Engineer: The target is an acetyltransferase (GNAT) family protein from Actinomycetes.

Target sequence: MNDDSPFEFSTDPTRIDGARVHELIAHTYWAKDRPRGVMDAAIAGSRPYGVYRRDTGEQVAFARVVTDGVTFAWLADVVVDPGLRGQGVGKLLIAGVVADIEPLGLRRTLLATADAHGLYEQFGWVPVTERYKWMERPGRGASTPVGAPASAPGGAT

Starting minibinder: MSRREYAARLWRELEEEAEGLSPRERWRASMAFWRALRRFLSSGESPEALLRRVEEELRRVGLEGLVKRDRAIASALVSEFLRRRRR

In silico complex, binder last:
């Protein structure tokens, strides 16, 4: 493990900065209009993760995992500060998430991504091969084009 | 010591006490702490309330043993927090 990075992954939930996380997701196509209260509730219902600057403690990336801890997980709202793309922050985040959930022995961990397949493939994600087995029930309220995306592509480069 | 700094120290103590647990038990303890923390941070309550909320959540998942050891440690921290406010 290389400790020279200016960034640090942490599972410490006391470091999650809800206001900063809301600011980060405002740059994503799937959550740009998500109210702060909705985001707070989503974080509360999940296991949150962050990447932080070592020198200031500022949160620069976020992810959340929804799981029962025993059968499967859904990785969602993966986001990196757009000003820090290309600096390995996304890889650091996903490596940390995988390390945290791997000991649970889950059957599968799912995500959806529009443009970050290469990142997730580095950590063992593969496209779902039997797509006809997966179904969604689209939401009945807000006008989302397809059911709410579970996971971000992201500035994860 | 701020409320978030107190919570961070309590988290570290809980994390250390949980090192001998199975991965699933560690996950349950972590989530119990997170559920207590989110309510605490939204409430303005004293540090003593965080400890009580953590005790409650841990009991619900069968890990109350961690609570008793954390209470002793957190009681010392709460006492220090209250002493500093009187100065």

Analyst: Every structure and binding outcome here is a computed prediction, with no measurement behind it.

Engineer: The first round gives the binder arginine in place of Pro23 and glutamate in place of Leu37. What happens?

Analyst: Predicted binding is weaker. Pro23 rested against the target's Pro103, and Leu37 against its Pro13 and Thr14. Charges may suit these largely nonpolar spots poorly, but the variant has no reliable pose, and neither change is tested alone.

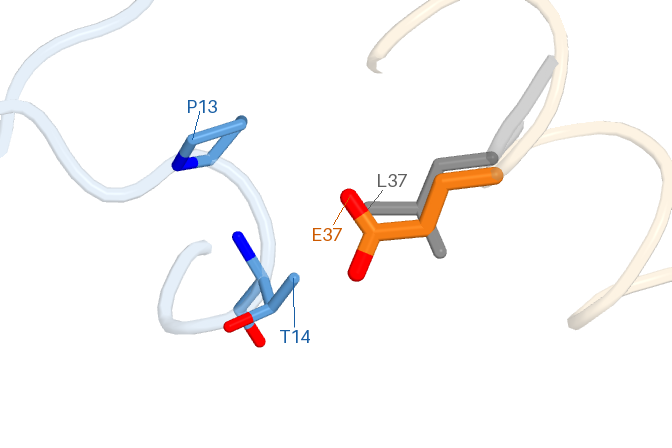
Glutamate in place of Leu37 near target Pro13 and Thr14, with the variant laid onto the earlier pose (old side chain gray, new orange, target blue). The close-ups each come from a single predicted structure, whose polar contacts are dashed; only those that persist from model to model count as bonds in the text.

Engineer: What about glycine in place of Ala7, with phenylalanine in place of Leu37?

Analyst: Predicted binding is essentially unchanged, so the starting design stays. Ala7 only grazed the target's Thr14, and phenylalanine keeps position 37 hydrophobic. That may explain the tolerance, though the new pose is uncertain.

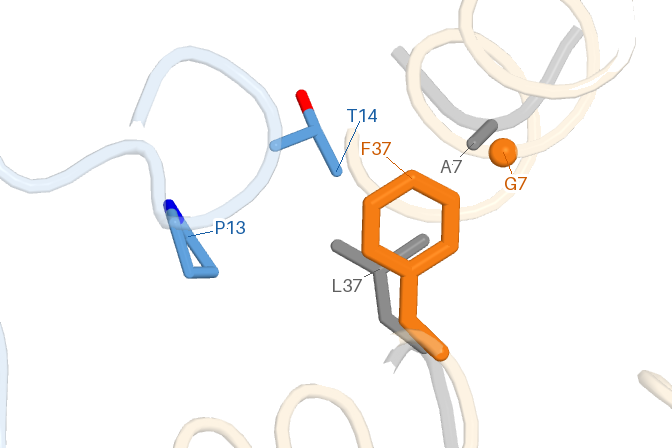
Phenylalanine in place of Leu37 and glycine in place of Ala7, with target Pro13 and Thr14.

Engineer: And lysine in place of Arg4, plus histidine in place of Arg28?

Analyst: Predicted binding is much stronger, making this the best design so far. Arg4 hydrogen-bonded to the target's Thr14 backbone, whereas lysine only brushes Thr14 and Ile16. Arg28 had no stable contact, but the compact histidine sits against the target's Gly69 and hydrogen-bonds to its backbone.

Elsewhere, the binder's Trp27 gains a hydrogen bond to target Asp100, and its Trp11 reaches Thr14, while its Leu37 leaves Pro13 and Thr14. The histidine looks useful, but this round cannot divide the credit.

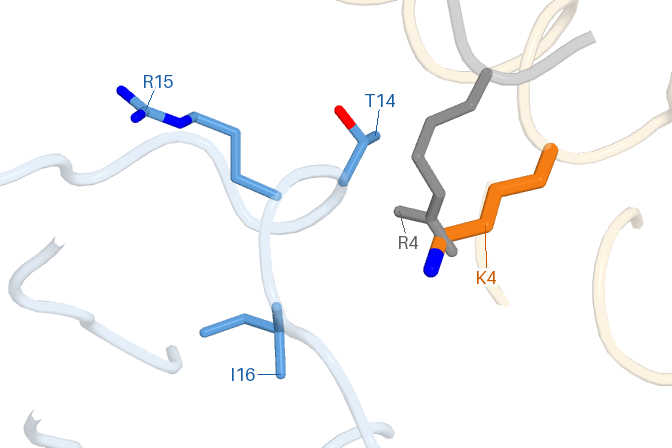
Lysine in place of Arg4, with target Thr14, Arg15 and Ile16.

Engineer: Keeping both, suppose we put phenylalanine in place of Trp27 and arginine in place of His28?

Analyst: That ranks far lower, with no dependable pose. Trp27, in the binder's second helix, lay against the target's Arg47, Thr67, Gly69, Asp100 and Leu104. Phenylalanine lacks the ring NH that bonded to Asp100, and the histidine that held Gly69 is gone too.

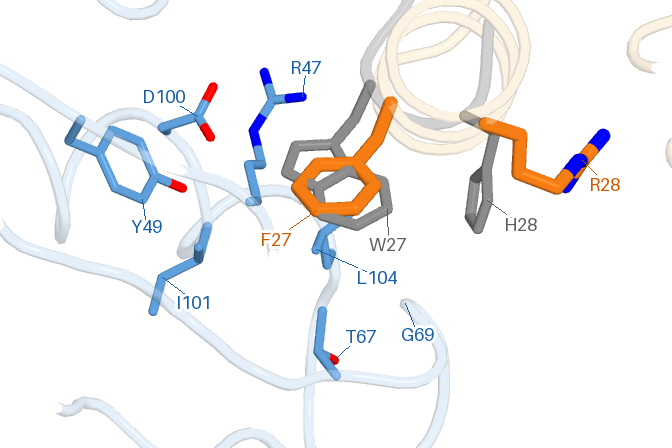
Phenylalanine in place of Trp27 and arginine in place of His28, with target residues including Arg47, Gly69 and Asp100.

Engineer: How does phenylalanine in place of Trp27 fare alone?

Analyst: Predicted binding is reduced, though less severely. The smaller ring keeps most of the packing but loses the target's Gly69 and the hydrogen bond to Asp100. The binder's His28 also loses its bond to Gly69. Tryptophan's size and donor both seem useful, and the milder loss suggests that histidine suits position 28 better than arginine.

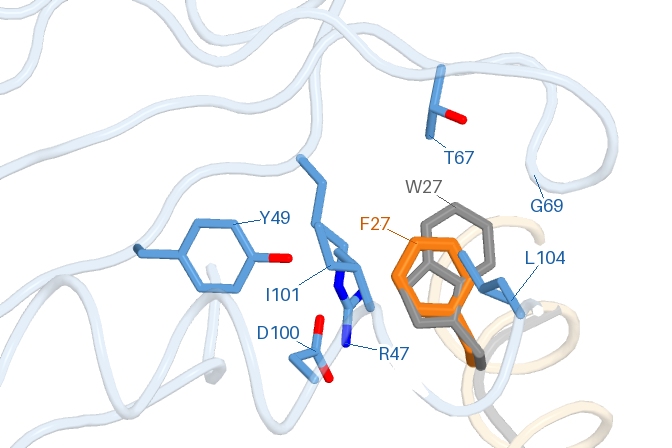
Phenylalanine in place of Trp27, with target residues including Thr67, Asp100 and Leu104.

Engineer: What does glutamine in place of Arg24 do alongside arginine in place of His28?

Analyst: It leaves predicted binding much weaker. Glutamine preserves the hydrogen bond to the target's Leu104 backbone, but Arg28 fails to hold Gly69. The binder's Trp27 loses target Asp100, and its Trp34 loses a bond to the target's Ser46 backbone. Either change could be responsible.

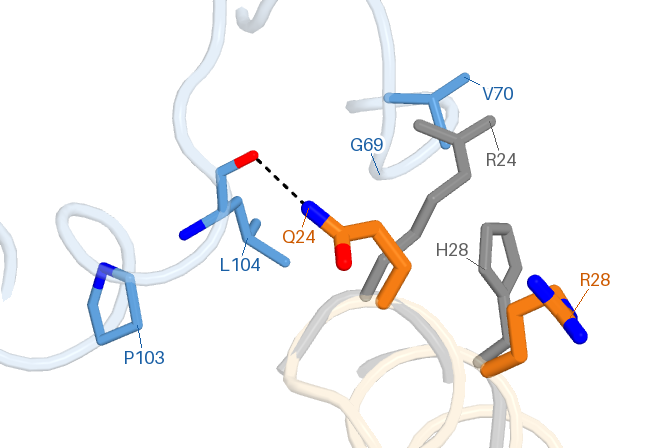
Glutamine in place of Arg24 and arginine in place of His28 near target Gly69 and Leu104, with the old binder laid onto the new pose.

Engineer: Next is tyrosine in place of Ser30.

Analyst: Predicted binding drops sharply. Serine hydrogen-bonded to Arg47, on a target strand. Tyrosine also has a hydroxyl, but its rigid ring may be too bulky here. With no trustworthy pose, that remains an inference.

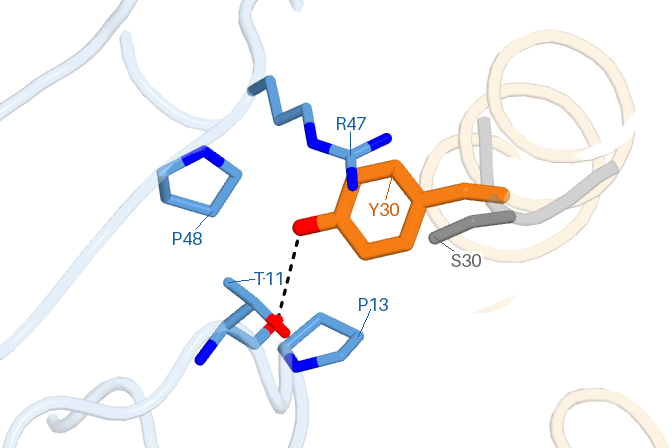
Tyrosine in place of Ser30, with target Thr11, Pro13, Arg47 and Pro48.

Engineer: And phenylalanine in place of Trp34?

Analyst: The design ranks much lower and has no convincing pose. Tryptophan nestled against the target's Pro13 and Pro48 and hydrogen-bonded to its Ser46 backbone. Aromatic rings pack well on prolines, but phenylalanine offers less surface and no donor, which probably matters.

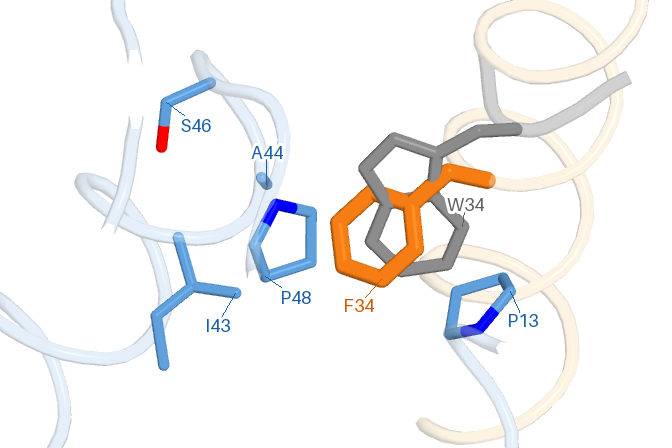
Phenylalanine in place of Trp34, with target residues including Pro13, Ser46 and Pro48.

Engineer: What comes of threonine in place of Leu50?

Analyst: Predicted binding is improved, and the change is kept. Neither residue, in the binder's third helix, touches the target consistently, so the contacts don't explain the gain.

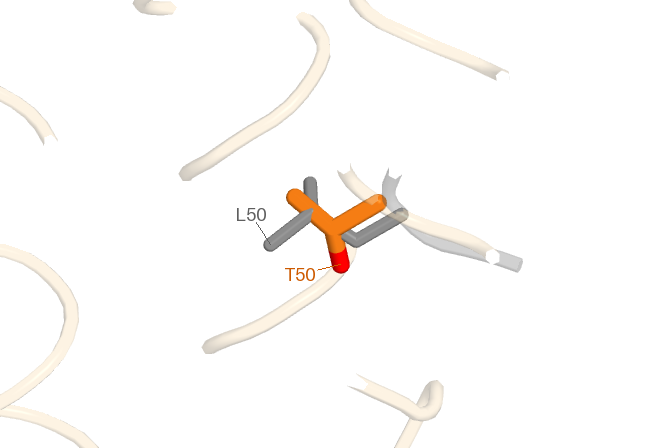
Threonine in place of Leu50, with no target residue close enough to draw.

Engineer: How about leucine in place of Trp34?

Analyst: Predicted binding is far weaker, without a reliable pose. Leucine is hydrophobic, but it has neither a broad ring for the target's prolines nor a donor for Ser46. Hydrophobicity alone appears insufficient.

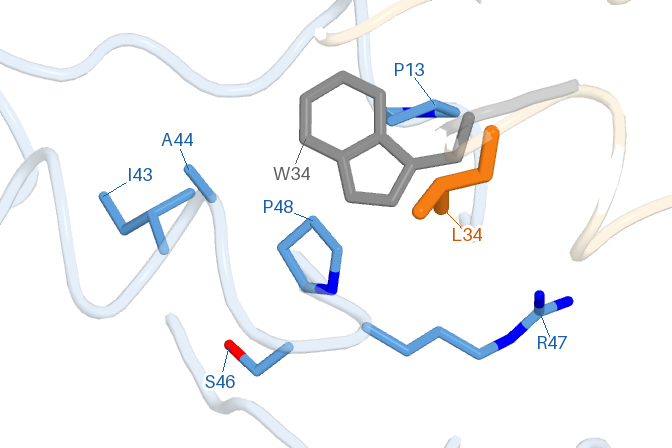
Leucine in place of Trp34, with target residues including Pro13, Ser46 and Pro48.

Engineer: In the binder's first helix, what about aspartate in place of Lys4 and leucine in place of Ala8?

Analyst: Together they rank far lower. In the best design so far, Lys4 hydrogen-bonds to the target's backbone at Thr14 and Ile16, while Ala8 just skims Thr14. Aspartate cannot donate to backbone carbonyls, and leucine may crowd the site. The pose is too uncertain to separate these possibilities.

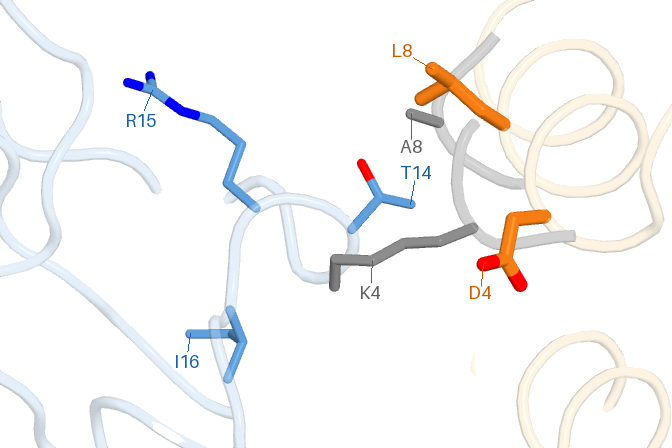
Aspartate in place of Lys4 and leucine in place of Ala8, with target Thr14, Arg15 and Ile16.

Engineer: And tyrosine in place of Trp11, paired with isoleucine in place of Trp34?

Analyst: Predicted binding is greatly reduced, and no clear pose emerges. Trp11 covered the target's Asp12, Pro13 and Thr14 and hydrogen-bonded to Asp12. Isoleucine lacks Trp34's ring and donor, which might account for the whole loss, so we learn little about tyrosine.

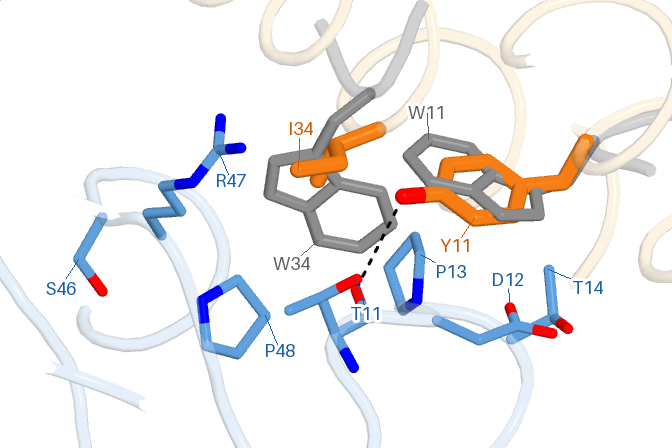
Tyrosine in place of Trp11 and isoleucine in place of Trp34, with target residues including Asp12, Pro13 and Pro48.

Engineer: What does glutamine in place of Arg24 do by itself?

Analyst: It ranks much lower. Arginine's hydrogen bond to the target's Leu104 backbone gives way to glancing contact with Pro103 and Leu104. Length or positive charge may matter here. It also means the earlier paired loss cannot be pinned on position 28.

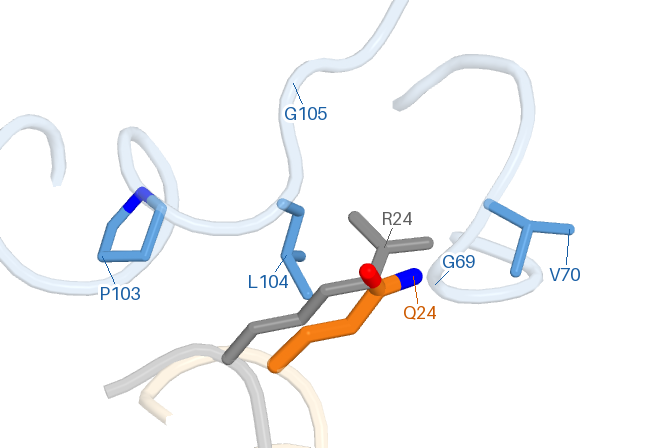
Glutamine in place of Arg24, with target residues including Pro103 and Leu104.

Engineer: What about alanine in place of Arg38?

Analyst: Predicted binding is stronger, so alanine carries forward. Both residues lean on Ala44, in a target helix. A methyl group seems enough for that small nonpolar contact, without a long, charged chain to accommodate.

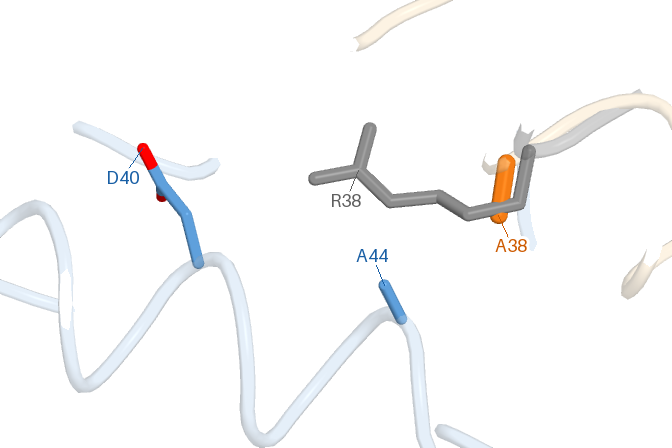
Alanine in place of Arg38, with target Asp40 and Ala44.

Engineer: Then lysine in place of Arg24, together with glutamine in place of Ser30?

Analyst: The pair ranks higher and becomes the best design so far. Ser30 had come to make only faint contact with the target's Arg47, whereas the flexible glutamine packs against it and forms a hydrogen bond. Lysine keeps the positive charge but only grazes the target's Pro103 and Leu104, where arginine lay against Leu104. Glutamine is the likelier contributor, though it isn't isolated.

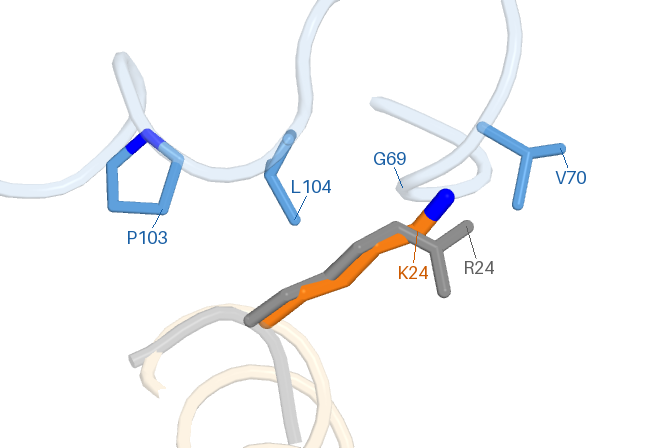
Lysine in place of Arg24, with target Gly69, Val70, Pro103 and Leu104.

Engineer: And leucine in place of Ala38?

Analyst: Predicted binding is reduced. Leucine still meets the target's Ala44, but the binder's Trp34 loses its packing and backbone bond with target Ile43, and its Lys4 loses the bond to Thr14. Extra bulk may nudge the binder out of position.

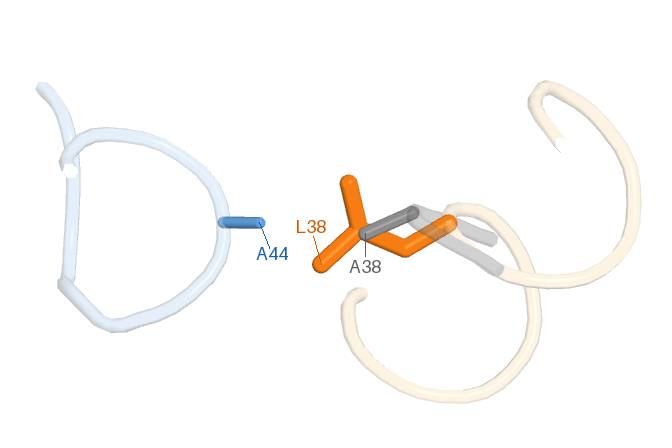
Leucine in place of Ala38, with target Ala44.

Engineer: Which design is best overall?

Analyst: The one carrying Lys4, Lys24, His28, Gln30, Ala38 and Thr50. It ranks far higher than the start, and its predicted interface is confident.

Final sequence: MSRKEYAARLWRELEEEAEGLSPKERWHAQMAFWRALARFLSSGESPEATLRRVEEELRRVGLEGLVKRDRAIASALVSEFLRRRRR

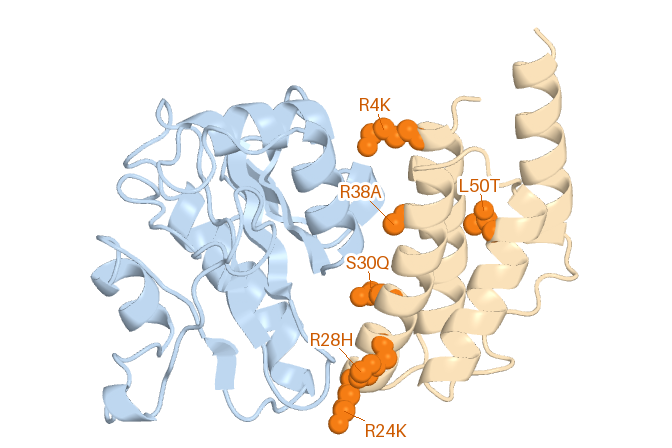
The final complex, with the target pale blue, the binder pale orange and side chains that differ from the start as orange spheres.

Engineer: So what does this target want from a binder?

Analyst: The predictions favor tryptophans that both pack and donate hydrogen bonds. The binder's Trp27 spans the target's Arg47, Thr67 and Leu104 and bonds to Asp100. Its Trp34 meets Pro13 and Pro48 and bonds to the Ile43 and Ser46 backbone. The binder's Trp11, Pro23 and Met31 add packing, though none is tested alone.

Around these, the predictions favor His28 for the target's Gly69, Gln30 for its Arg47, a donor such as Lys4 for its Thr14 and Ile16 backbone, and little bulk at position 38, facing its Ala44. Position 24 seems to need a long, positive side chain. They argue against smaller residues replacing Trp27 or Trp34, glutamine at 24, tyrosine at 30, and arginine or leucine at 38.